Biochemist: The target is a DUF86 domain-containing protein from Saprospirales.

Target sequence: MKEKPPDKARLQHIRDAIEEVESYVEGIDLAFFEKDSKTRFASIKQLEIVGEAVYHLTNELKEKYPEVEWKAIAGLRHILVHDYYEIQNDILWRIIQVHVPVFKGQILRVILEIED

Starting minibinder: MSEEEREERARITVEINEVLEEALRMLANGVSVEEIERFLEELAEAHGSDEFDDGMSPVLMIIRDEAELMAQ

Here is the predicted structure of the unmutated complex.
């Protein structure tokens, strides 16, 4: 039996991390997000996990899906919204509200297509 | 990951966030998205690190979002 490809497992981890972020922000607004550091730090950590997993996906996979902004998503592993600047919590919030759902849909499609 | 690799990544992460702050200031001062994109490309080329270059992509993504909001 061949081992599962590393890409498939990483894609599933990416999906799980995105779902964690979604659960953290479900039912809250920007004002609460700006005040609740636990939610912000948890979201940042999950986005770092997403970016790291994307970074380790093979170039072969990424080349099959050139419509996905792989570099931008991988680069999230470096985005800090707290330590060095008076943070644009609204920018982090916008990433979560606008870009994450788009990427989730793309990842779910990729997972379905590689299962065959 | 070695302690040295972790420290280097942390240093690159600080650098990327400093670039984000500068790019946001440039945008707020009326610098065009196209000029900011060129600035980021030149920084990535000069730095030479793949990890730093990766960080320029989400910086540009954020700048484009902010520029769009300013235009509304």

All structures and binding effects here are computed predictions, not measurements.

What happens when the binder takes N17D, D54H and D65N?

Structural biologist: That mutant comes out far behind the start in the prediction. Originally, binder N17 hydrogen-bonds to the backbone of target H78, D54 forms a salt bridge with target R77, and D65 hydrogen-bonds to target H99. The mutant has no reliable placement on the target, so its contacts cannot tell us which swap is responsible.

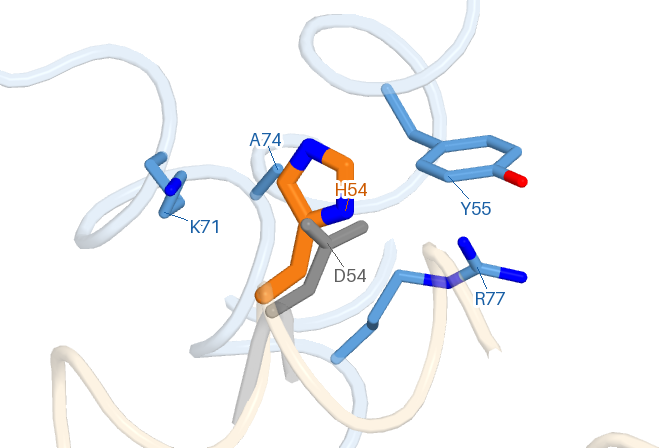
Binder swap D54H near target Y55, K71, A74 and R77, with the old side chain gray, the new one orange and target residues blue. Only one of the repeated predictions is pictured each time, with dashes for its possible hydrogen bonds; only those that persist from model to model count as bonds in the text.

Biochemist: And E21R with E51I, again from the start?

Structural biologist: Predicted affinity decreases. Binder E21 rests against target Y85, whereas the arginine only grazes it. I51 keeps the contact with target H78, but binder D53 and D54 lose their salt bridges to target K71 and R77. Making the binder less negative may suit this basic patch poorly.

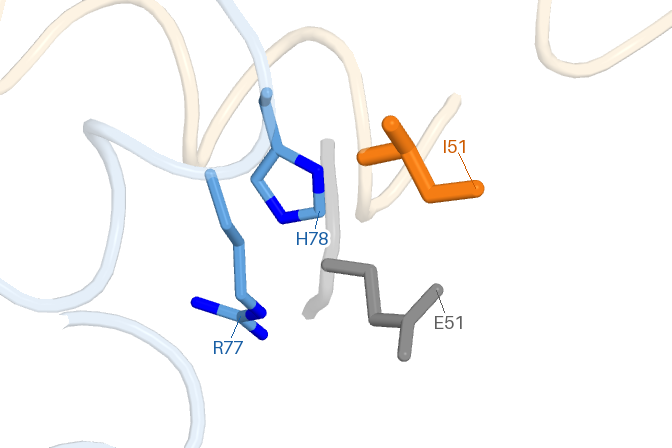
Binder swap E51I beside target R77 and H78.

Biochemist: How about E21K, S57D and E66I?

Structural biologist: Together they are expected to hurt badly. Binder K21 finds no stable partner, and I66 trades a salt bridge with target R94 for contact with target I91. D57 sits against target K71 and A72, as the serine does. That spot may be cramped for a carboxylate, though the contacts don't establish it.

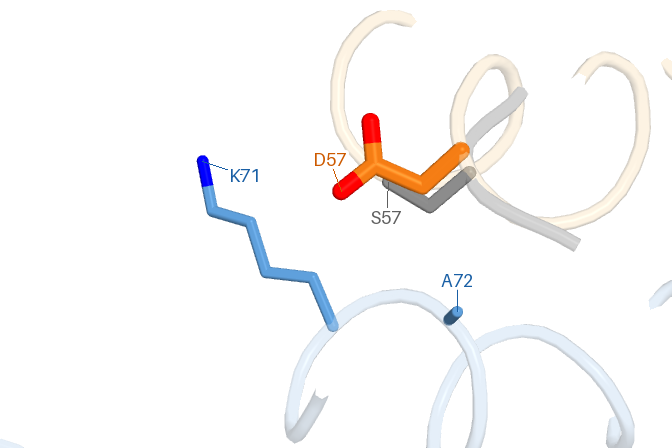
Binder swap S57D beside target K71 and A72.

Biochemist: What do L24M and D65H do?

Structural biologist: The pair is inferior by the score. Binder M24 gives up the leucine's contact with target I91. H65 still hydrogen-bonds to target H99 but no longer lies against R94, and the salt bridges from binder D53 and D54 disappear. The starting design remains the current lead.

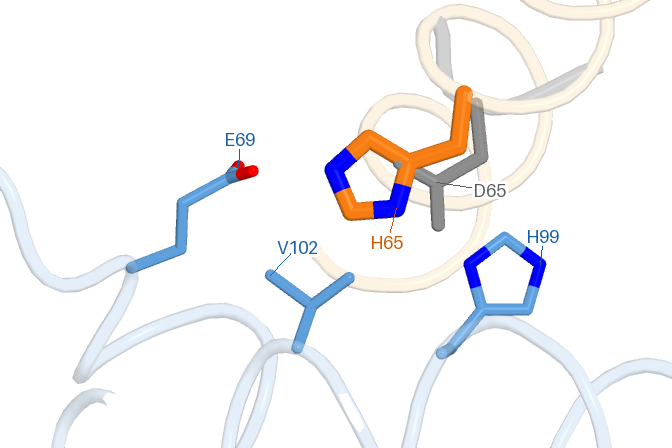
Binder swap D65H near target E69, H99 and V102, with the old binder laid onto the new pose.

Biochemist: Suppose the binder gets I12F, T13K and L24R.

Structural biologist: The prediction is about level, so they aren't kept. Binder K13 replaces the threonine's hydrogen bond to target H78 with one to the L80 backbone, and forms a salt bridge with target E48. R24 still touches target I91, while F12 makes no lasting contact. New polar contacts need not bring a net gain, perhaps because those groups must shed water.

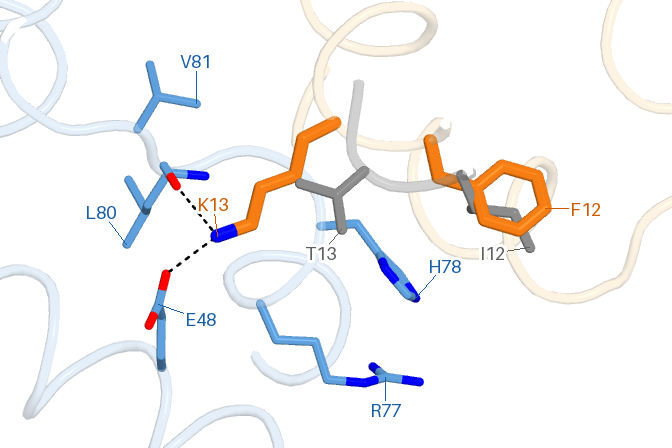
Binder swaps T13K and I12F near target E48, R77, H78, L80 and V81.

Biochemist: What about R9F with N17Q?

Structural biologist: This mutant comes out ahead in the prediction and becomes the current lead. On the binder's first helix, R9 pairs with target E52 but also sits near the like charge of R77. Phenylalanine removes both interactions and lies against target R77 and H78. The longer Q17 keeps the hydrogen bond to the target H78 backbone and the contact with Y85. Either swap could supply the gain.

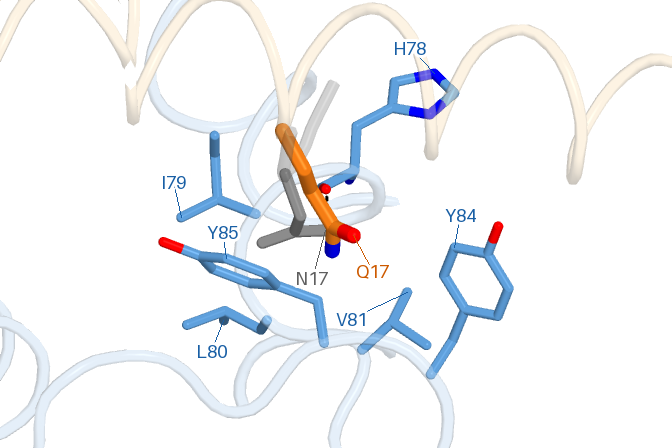
Binder swap N17Q among target H78, I79, L80, V81, Y84 and Y85.

Biochemist: On that background, what comes of P58A, V59T and D65I?

Structural biologist: Predicted affinity increases sharply, and all three join the current lead. They lie in the binder's third helix. A58 still sits against target A72 and G75, now touching L76 in place of I79, and removing proline may let the helix form more regularly. I65 gives up the hydrogen bond to target H99 but spreads across I91, R94, I95 and H99, a largely greasy surface that plausibly suits it better than aspartate. Position 59 only brushes target I79, before and after. The credit can't be divided among them.

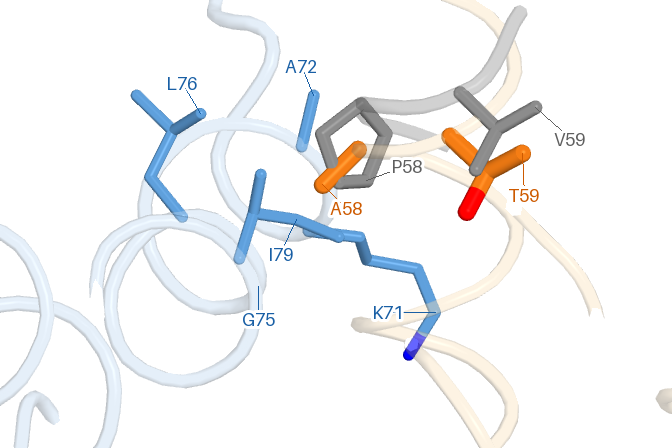
Binder swaps P58A and V59T near target K71, A72, G75, L76 and I79.

Biochemist: How do F9L and E68K compare with that?

Structural biologist: They are predicted to be damaging. In the current lead, binder F9 covers target R77, H78 and V81, while leucine reaches only H78. Binder E51 also loses its salt bridge to target R77. Position 68 hardly engages the target in either form, so the lost coverage is a plausible cause, although the added positive charge could matter too.

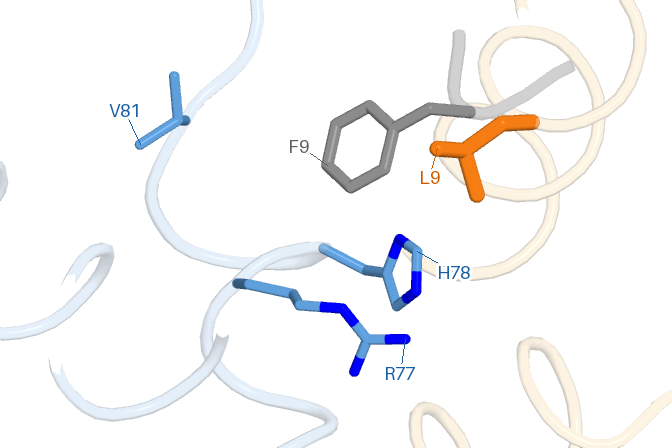
Binder swap F9L beside target R77, H78 and V81.

Biochemist: And L20I, D53L and I65V?

Structural biologist: They are predicted to be tolerated, with no gain to carry forward. Binder I20 touches target I79 and Y85 just as leucine does. L53 stays against target K71 without the salt bridge, and the shorter V65 holds target I91 and R94 but lets go of I95 and H99. Neither loss appears decisive here.

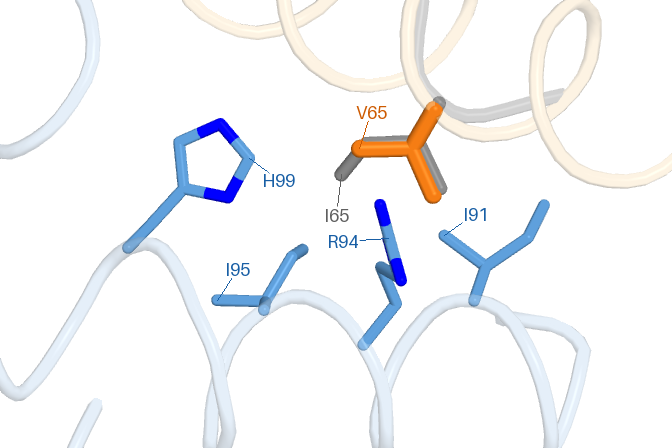
Binder swap I65V beside target I91, R94, I95 and H99.

Biochemist: What if F9L comes with L20Q and A58G?

Structural biologist: That combination is expected to hurt. Binder L9 now has no persistent contact, and Q20 hydrogen-bonds to target Y85 but leaves I79. G58 lacks the methyl group that nestles against target A72, G75 and L76, and glycine also tends to loosen helices. Each swap removes nonpolar contact, which may explain the decline.

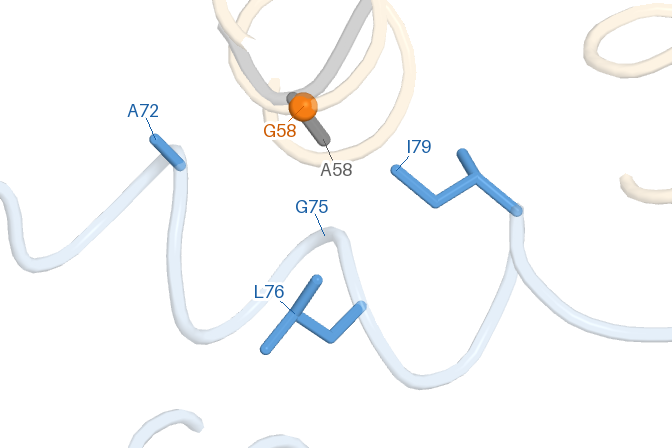
Binder swap A58G near target A72, G75, L76 and I79.

Biochemist: Where do I16V and E51V land?

Structural biologist: About even in the prediction, so the current lead stands. Binder V16 still meets target H78. V51 loses the glutamate's salt bridge to target R77 and hydrogen bond to H78, yet rests against Y55 and H78. Nonpolar contact may compensate, so the charge at binder position 51 looks dispensable in this background.

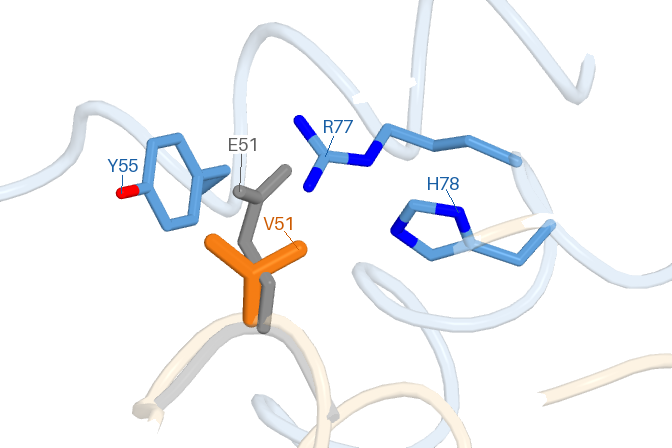
Binder swap E51V beside target Y55, R77 and H78.

Biochemist: What is the result of G55N with S57Y?

Structural biologist: The mutant is far inferior by the score. Binder G55 skims target G75, and asparagine adds only glancing contact with H78 and I79. Y57 touches target K71 and A72 like the serine, while binder A58 loses target L76. Those modest changes don't explain so large a drop, but bigger side chains may keep the helices from settling together.

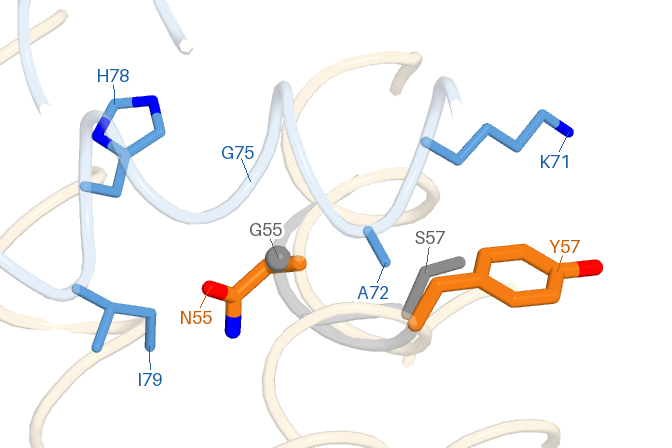
Binder swaps S57Y and G55N near target K71, A72, G75, H78 and I79.

Biochemist: And F9W paired with I65Q?

Structural biologist: Predicted affinity is essentially unchanged, and neither is adopted. Binder W9 keeps target H78 and V81 but not R77. Q65 lies against target R94 and I95 and hydrogen-bonds to H99 and the backbone of I91 and I95. The site thus seems to accept a neutral polar side chain that finds partners.

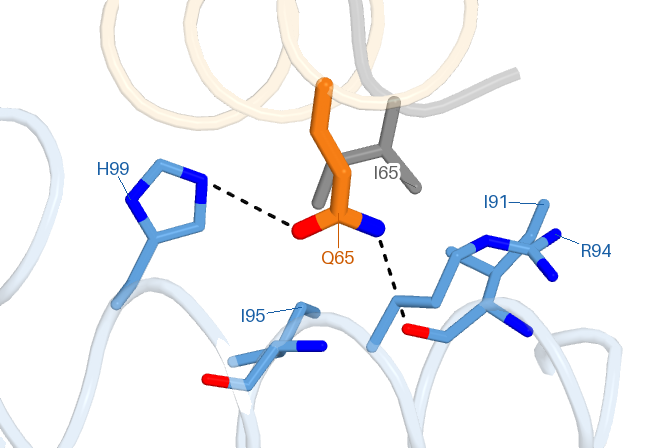
Binder swap I65Q beside target I91, R94, I95 and H99.

Biochemist: How does the binder take L24K and I62Q?

Structural biologist: Both together are predicted to be tolerated, leaving the current lead in place. Binder K24 drops the leucine's contact with target Y85, and Q62 touches target I91 as isoleucine does. Neither position seems to require a hydrophobic residue.

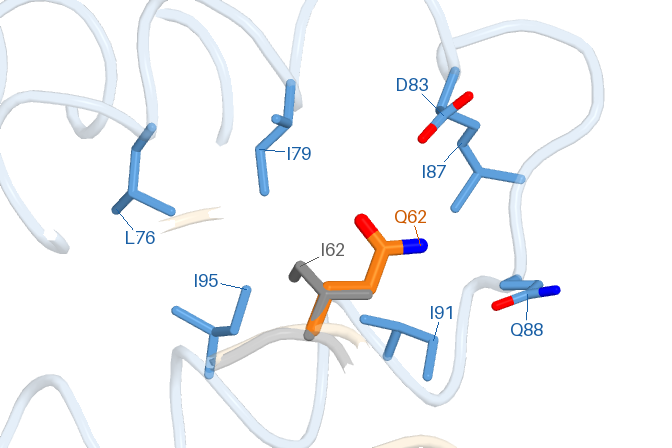
Binder swap I62Q near target L76, I79, D83, I87, Q88, I91 and I95.

Biochemist: What about L20K, D54K and G55M?

Structural biologist: Predicted affinity decreases steeply. Binder K20 loses the leucine's snug contact with target I79 and Y85. K54 puts a positive charge against target K71, where aspartate forms a salt bridge. M55 presses on target H78, while binder I12 loses its contact with that histidine and T13 its hydrogen bond. Repulsion, crowding and lost nonpolar contact could all contribute.

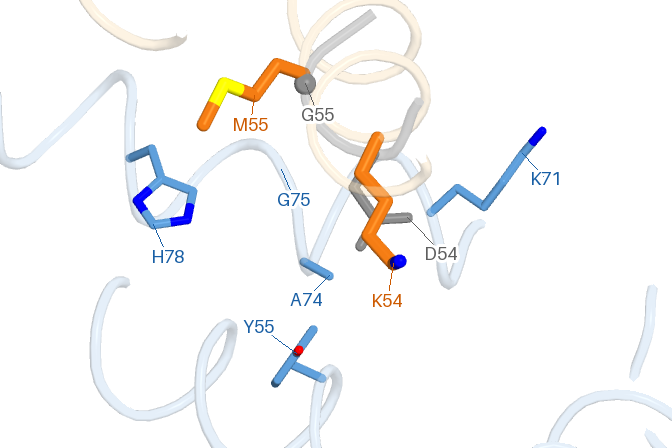
Binder swaps D54K and G55M near target Y55, K71, A74, G75 and H78.

Biochemist: And F9R, E51Q and E66Q?

Structural biologist: The mutant ties in the prediction and isn't kept. Binder R9 regains its salt bridge to target E52, along with its closeness to R77. Q51 hydrogen-bonds to target R77 in place of a salt bridge, and Q66 settles against target I91. So an aromatic at binder position 9 appears optional, at least alongside these swaps.

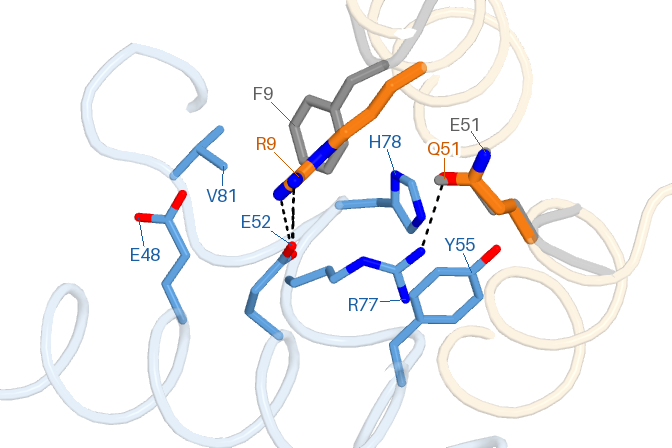
Binder swaps F9R and E51Q near target E48, E52, Y55, R77, H78 and V81.

Biochemist: Which design is best overall, and what does this target want?

Structural biologist: The best carries R9F, N17Q, P58A, V59T and D65I. It comes out far ahead of the start, with a confidently predicted interface.

Final binder: MSEEEREEFARITVEIQEVLEEALRMLANGVSVEEIERFLEELAEAHGSDEFDDGMSATLMIIRIEAELMAQ

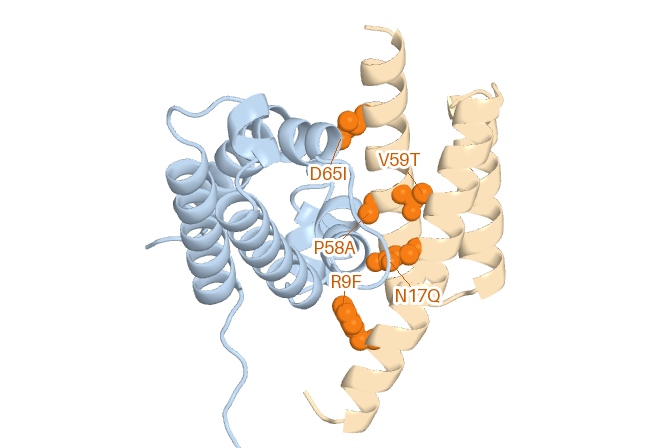
The whole final complex, with the target pale blue, the binder pale orange and side chains that differ from the start as orange spheres.

Structural biologist: The predictions favor a first helix that surrounds target H78 with binder F9, I12, T13 and I16, while Q17 hydrogen-bonds to the backbone of target H78, V81 and Y85. Position 9 accommodates phenylalanine, tryptophan or arginine, but both leucine mutants fall behind. At position 20, leucine or isoleucine suits target I79 and Y85.

On the binder's third helix, they favor aspartate at 54 by target K71, and small residues at G55, S57 and A58 along the target's K71 to L76 stretch. Position 65 does well with isoleucine, valine or glutamine against the target surface around I91 and R94. Binder positions 24, 51, 53 and 62 look more forgiving.

The changes to avoid are bulk at binder positions 55 and 57, glycine at 58, polar residues at 20, a positive charge at 21 and replacing D54. Each accompanies other swaps in the mutants that fall behind, so these cautions are inferences from the predictions.